Design review of a minibinder against an autophagy-related protein

The target is an autophagy-related protein from the Sar group of eukaryotes, possibly a single domain of it.

Target sequence: MPSLKDEVSFENRVAETHKIRSKYPNRIPVVCERANRSNLPIIEKKKFLVPMNMLVGEFKFILHQHINQSAYGSNMKLFRERTIYLFVNNIVPKTGLLMQDLYEMYKDEDGYLYMEYSCESCLG

Starting sequence of the 94-residue minibinder: SDAEILREIEEGIPVIAAFLEREAREEGEEDENWGFHPTLARVLAQHFRHHPEFMRRFRAVVAAIEAGESDRAIELLDELIDFGLELLKEEARQ

Predicted starting complex, target first:
Amino acid sequence: MPSLKDEVSFENRVAETHKIRSKYPNRIPVVCERANRSNLPIIEKKKFLVPMNMLVGEFKFILHQHINQSAYGSNMKLFRERTIYLFVNNIVPKTGLLMQDLYEMYKDEDGYLYMEYSCESCLG
Amino acid sequence: SDAEILREIEEGIPVIAAFLEREAREEGEEDENWGFHPTLARVLAQHFRHHPEFMRRFRAVVAAIEAGESDRAIELLDELIDFGLELLKEEARQ
């Protein structure tokens, strides 16, 4: 599945994040995409403006429910019973960190924080 | 009943989402994919559907939208989300 980096040039991604950060300084731009090996549903909305003071654990909870809702018409019971792992820089971030902390530590050069979700505890 | 509350949420979330899409269009915003508020509202409402104060606030947001009170609806939605996130933080401390 093509990622945002495959579909949008670096220059355009920088322009996007610069505009967003100027307009919403208390939000961070997050791109969350499915890991290639996962059979979880692909969520339609992958770009999120996340409050910078949100805990990583809160974001995980919200995303988990969102992915579950995306699977609602197919196999909702199956997905609700699975652990969904959220990765940044190929690691599972500590749930007690703030999203702002992750942004400062792991933001891409284009200004986005890239994360992946999977049903497996390691990306490969 | 639980089913009735869940149906109320399922009916109210599209009202909130459509409202925010109209507000974004009027301000000339180009990327509808940035909409995190309807997702937050849906997840928090489903989780706290048995919390009476949360549901009062949820209903107030929908009512303000339906009354055409746009500035008030935005304020109430931001307050609802902040309230729900604070409730989640309290659960994490338990």

The site runs along a target strand containing K47, F48 and L49. On one side, binder W34 lies against these residues and target I20, P29 and Y112. On the other, binder F36, L40 and V43, all in helix 2, cover a hydrophobic patch around target M54 and I62. All structures and binding effects described here are computed, and none is measured. Each design makes substitutions in the parent sequence, meaning the best-ranked binder up to that point.

Design 1. N33→D/F36→V ranks worse than the starting sequence. Binder loop position 33 only grazes target K45 and K47 with either side chain. Binder F36 nestles among target F48, V50, M54, F59 and I62, whereas valine reaches just F48 and L49. The smaller side chain probably leaves the hydrophobic patch underfilled, although the two substitutions are not tested separately.

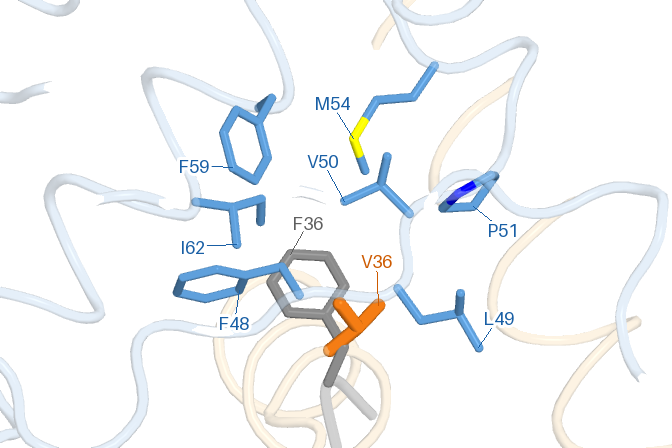
F36→V is shown with the old side chain in gray, the new one in orange, and target residues including F48, M54, F59 and I62 in blue. These views use one predicted model apiece and draw its polar contacts as dashes; the discussion ignores those that don't recur across predictions.

Design 2. R42→E is a poorer predicted binder. In the parent sequence, this helix 2 arginine rests against target Q69, while the variant cannot be placed reliably on the target. Shortening the side chain or reversing its charge may be responsible, but there are no dependable new contacts to judge from.

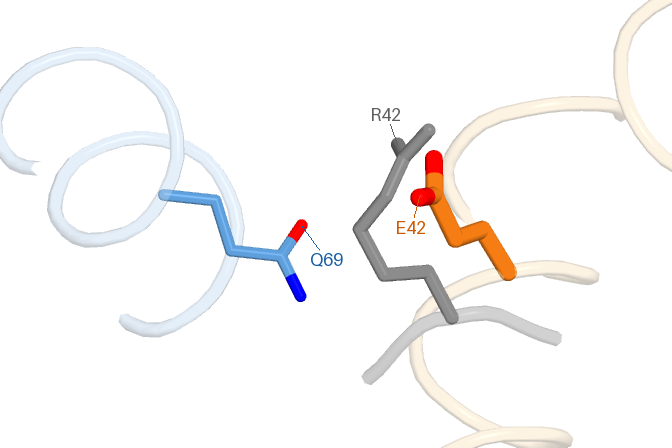
R42→E is shown beside target Q69.

Design 3. G35→L/H47→E is less likely to bind, by the model. Both positions lie in helix 2, where G35 brushes target K45 and H47 brushes target F61. The variant has no well-defined bound arrangement. Leucine may need room that glycine does not, but such marginal contacts explain little, and neither substitution can be singled out.

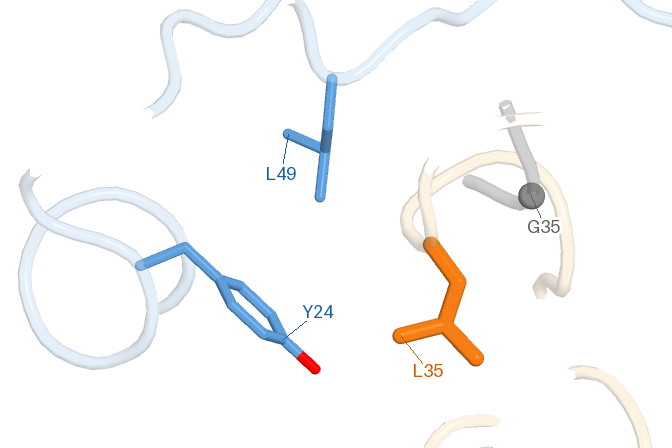
G35→L is shown with target Y24 and L49.

Design 4. T39→N is predicted to be strongly deleterious. Binder T39, in helix 2, sits against target H66, and with asparagine the binder's placement becomes uncertain. Asparagine lacks threonine's methyl group and branched shape, which suggests that this position needs some compact nonpolar surface.

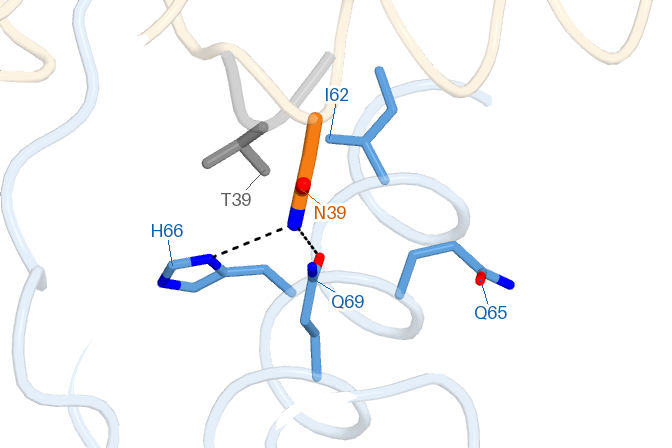
T39→N is shown among target I62, Q65, H66 and Q69.

Design 5. R42→Y is inferior by the score, so the starting sequence remains the parent. Arginine's contact with target Q69 again gives way to an unreliable complex. Since both an acid and an aromatic ring fare worse, a flexible, positively charged side chain may suit this position better.

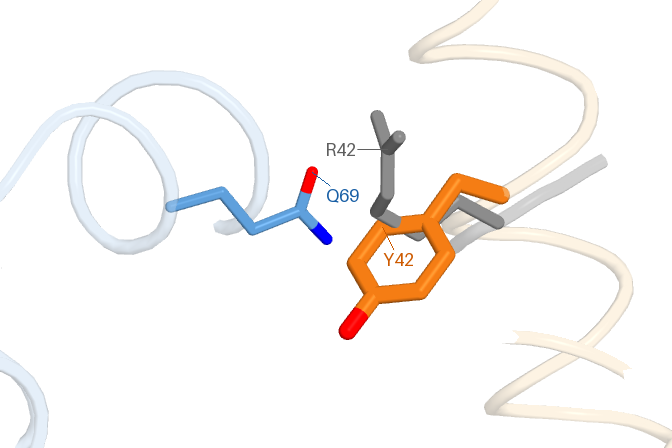
R42→Y is shown next to target Q69.

Design 6. I74→L/D78→F ranks far better and becomes the parent sequence. Neither original helix 4 residue has a lasting contact with the target, and L74 has none either. F78, however, lies against target Y24 and R27, where an aromatic ring can cover tyrosine and the long arginine side chain. The binder loop also engages: E30 gains a backbone hydrogen bond to target K45, D31 meets target K47, and N33 hydrogen-bonds to the K45 backbone. Binder V43 loses its contact with target Q65. F78 is the more obvious contributor, but the gain belongs to the pair.

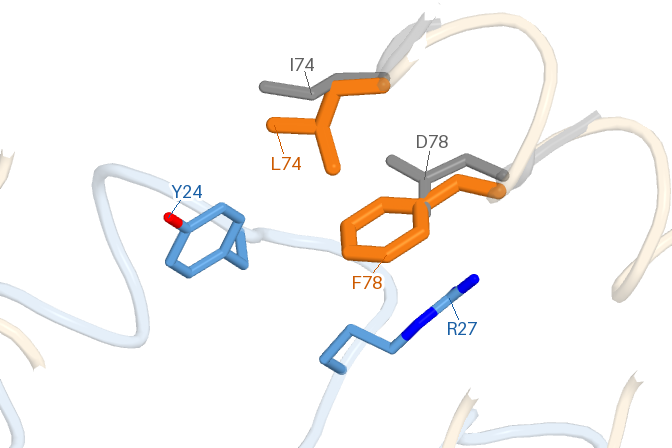
I74→L/D78→F is shown with target Y24 and R27, with the old binder laid onto the new pose.

Design 7. E29→L is predicted to be neutral and is not kept. The loop glutamate forms a salt bridge with target K23 and both touches and hydrogen-bonds to target Y24. Leucine keeps only a glancing contact with Y24, and binder W34 also loses touch with that tyrosine. These interactions apparently add little on balance, perhaps because water competes for the polar groups.

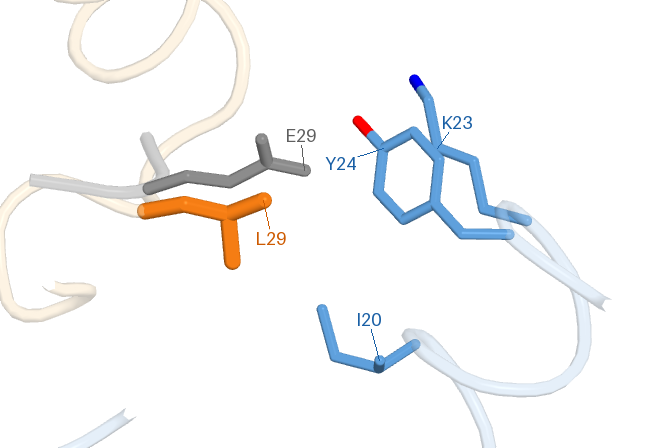
E29→L is shown near target I20, K23 and Y24.

Design 8. F78→Y is a poorer predicted binder than the parent sequence. Tyrosine still lies against target Y24 and R27 and makes a backbone hydrogen bond to R27. Elsewhere, binder E27 loses its salt bridge with target K23, and binder W34 comes away from target Y24 and L49. Accommodating the added hydroxyl may disturb the neighboring packing, and F78 is retained.

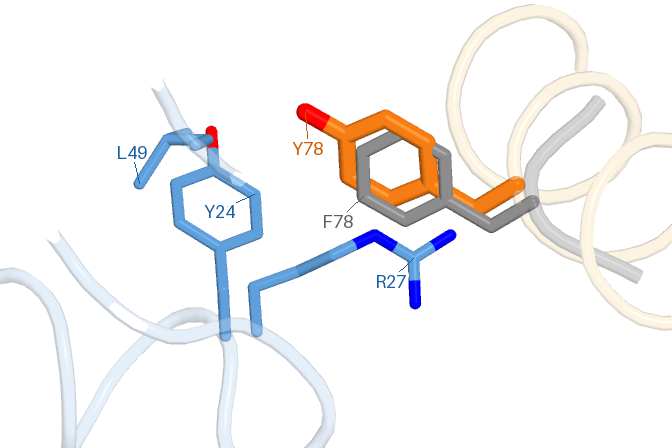
F78→Y is shown with target Y24, R27 and L49.

Design 9. E32→D is far inferior by the score. The loop glutamate rests on target K47, while the shorter aspartate meets target K45 instead. Next door, binder N33 loses its packing and hydrogen bond with K45, along with its backbone-to-backbone hydrogen bond with K47. With the charge unchanged, the likely cause is a shift in how the loop lines up with the target strand.

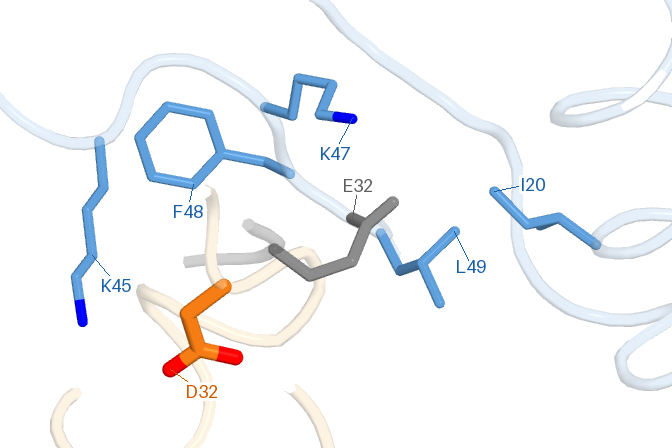
E32→D is shown with target I20, K45, K47, F48 and L49.

Design 10. E30→G/L85→R is much less likely to bind, by the model. In the parent sequence, loop residue E30 makes a backbone hydrogen bond to target K45, and L85 in helix 4 fits against target P51, N53 and M54. No trustworthy complex emerges for the variant. Glycine could loosen the loop, and arginine would bring charge to a largely nonpolar contact, so either or both may be at fault.

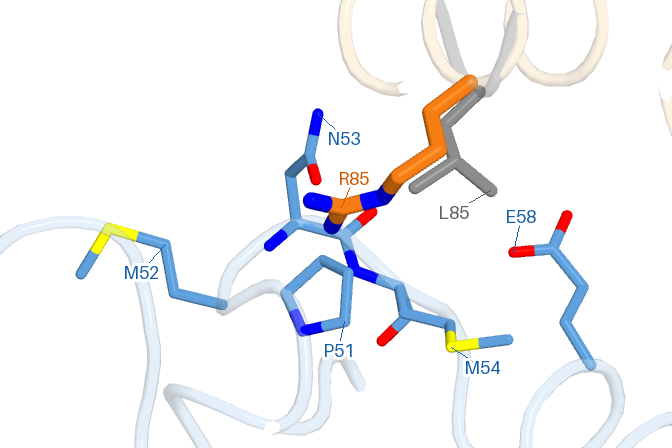
L85→R is shown near target P51, N53 and M54, with the variant laid onto the earlier design's pose.

Design 11. N33→Q ranks far worse. Binder N33 hydrogen-bonds to target H66 and the K45 backbone, pairs its own backbone with that of target K47, and contacts target K45, F48 and H66. Glutamine instead lies against K47 and pairs its backbone with target L49. Binder E30 loses its bond to K45 and binder L85 leaves target N53. New contacts from binder E32 to target K45 and binder H37 to target R27 do not make up the difference. One extra methylene seems enough to move the loop out of register.

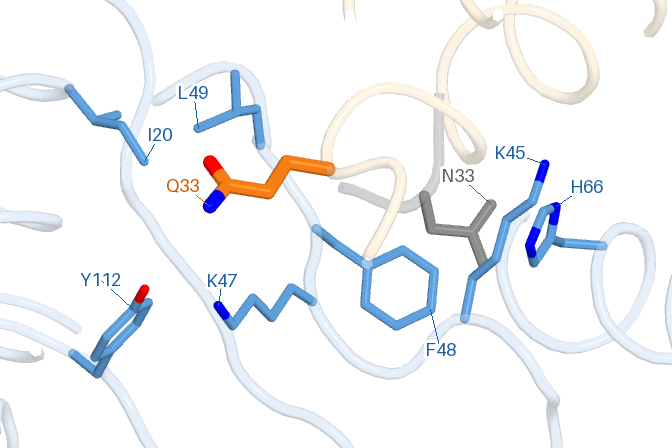
N33→Q is shown among target residues including K45, K47, F48, L49 and H66.

Design 12. E32→F is a better predicted binder and is carried forward into the parent sequence. Where glutamate contacts only target K47, phenylalanine also reaches target I20, F48 and L49. Binder E29 gains packing against target K23, while binder H37 loses packing against L49. Taken with the aspartate result, this suggests that position 32 benefits from reach and hydrophobic bulk.

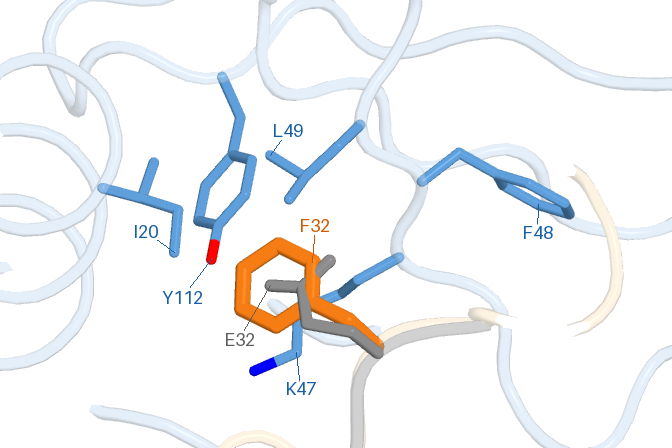
E32→F is shown with target I20, K47, F48, L49 and Y112.

Design 13. N33→F/K89→E is predicted to be strongly deleterious. F33 abandons asparagine's hydrogen bonds and settles against target I20, K47, L49 and Y112, much of the surface that binder F32 occupies in the parent sequence. In helix 4, K89 hydrogen-bonds to the backbone of target N53, whereas E89 makes no persistent contact. Binder E29 loses contacts with target K23 and Y24, although binder H37 and T39 gain packing elsewhere. A displaced loop would fit the glutamine result, but the charge reversal may also contribute.

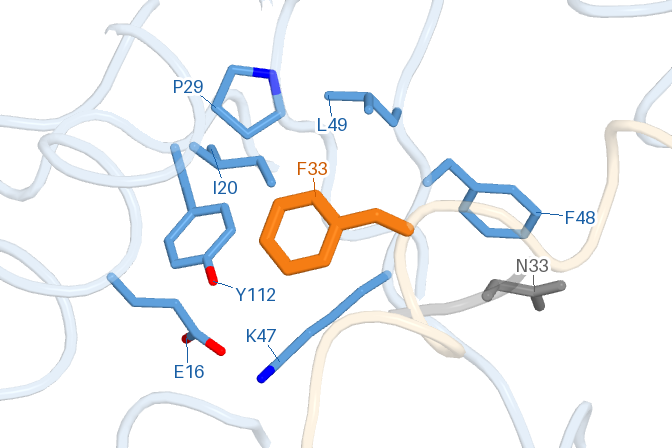
N33→F is shown near target I20, K47, L49 and Y112, with the old binder laid onto the new pose.

Design 14. F36→E/D82→A is far inferior by the score. E36 keeps contact with target F48 and hydrogen-bonds to the backbone of target L49, but gives up target M54, F59 and I62. In helix 4, A82 preserves a backbone hydrogen bond to target N53 but cannot form aspartate's salt bridge with target R27. Other contacts rearrange, with binder F32 leaving F48, binder N33 no longer packing against target H66, and binder H37 switching its hydrogen bond from L49 to R27. As with valine, poor coverage of the hydrophobic patch is a plausible cause, here inseparable from the lost salt bridge.

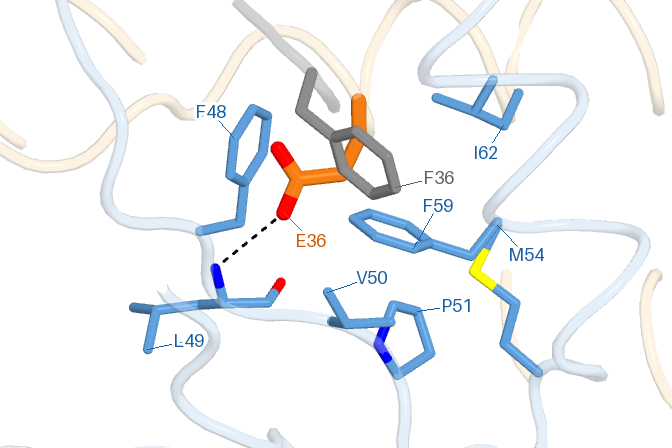
F36→E is shown among target residues including F48, L49, M54, F59 and I62.

Design 15. L88→A ranks about level with the parent sequence, which stays unchanged. This helix 4 position only skims target E58, whether it holds leucine or alanine. The larger side chain therefore appears to contribute little to the interface.

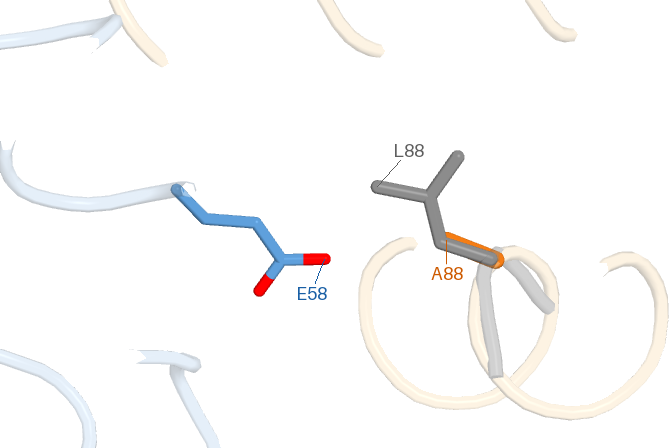
L88→A is shown beside target E58.

Design 16. R42→K/L74→K is about as likely to bind as the parent sequence, by the model, and is not adopted. K42 keeps the positive charge while losing what is now a faint contact with target Q69. L74 has only slight contact with target Y24, whereas K74 rests against it and forms a hydrogen bond, but also approaches the like-charged target K23. Binder K89 gains packing against target N53. The new contacts and the repulsion may roughly cancel.

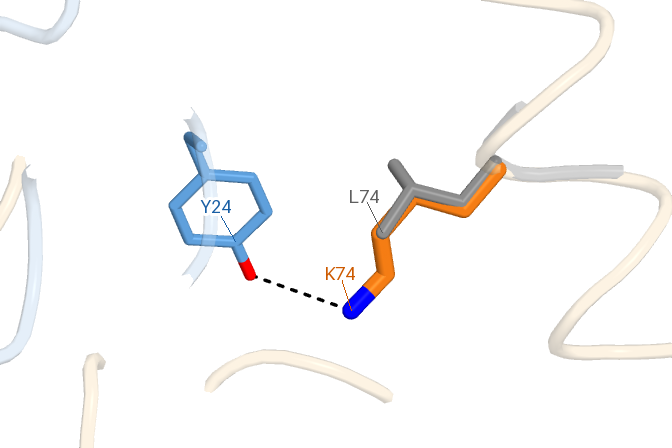
L74→K is shown next to target Y24.

Design 17. E27→M is predicted to be neutral, and glutamate is retained. This helix 1 residue trades its salt bridge with target K23 for light contact with target K19, K23 and Y24. As at binder position 29, an individual salt bridge to K23 appears dispensable.

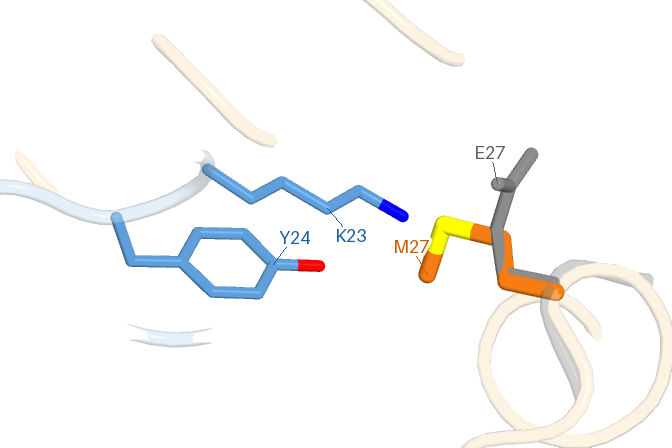
E27→M is shown with target K23 and Y24.

The best overall is design 12, which carries E32→F/I74→L/D78→F. It ranks far better than the starting sequence, and its interface is predicted with confidence.

Final sequence: SDAEILREIEEGIPVIAAFLEREAREEGEEDFNWGFHPTLARVLAQHFRHHPEFMRRFRAVVAAIEAGESDRALELLFELIDFGLELLKEEARQ

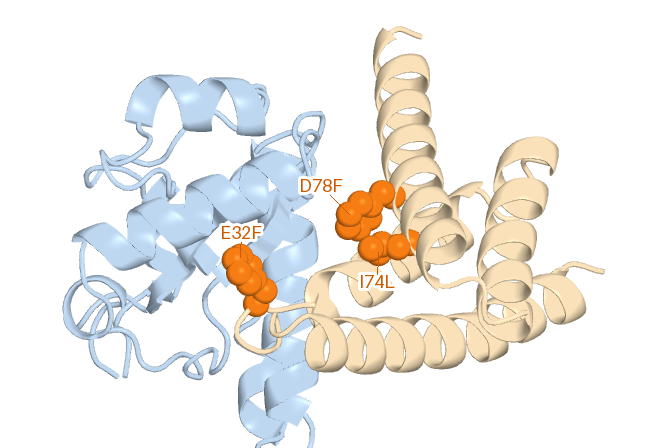
The whole final complex is shown with the target in pale blue, the binder in pale orange, and the side chains that differ from the start as orange spheres.

For this target, the predictions favor phenylalanine at three binder positions: 32 against target I20 and the K47 to L49 strand, 36 in the patch formed by target F48, M54, F59 and I62, and 78 against target Y24 and R27. Single substitutions support the choices at 32 and 78, while the case for 36 rests on contacts and paired substitutions. Binder L40, V43 and L85 extend the nonpolar contact, though none is tested alone.

Among the binder's polar positions, the predictions favor asparagine at 33 to tie the loop to target K45, K47 and H66, threonine at 39, and probably a positive side chain at 42. There is more freedom at binder positions 27, 29 and 88, and perhaps 74. The substitutions to avoid are aspartate at 32, larger residues at 33, asparagine at 39, glutamate or tyrosine at 42 and tyrosine at 78, along with, less certainly, small or charged residues at 36 and arginine at 85. Even a conservative change, such as one methylene or one hydroxyl, can lower predicted binding where the fit is close.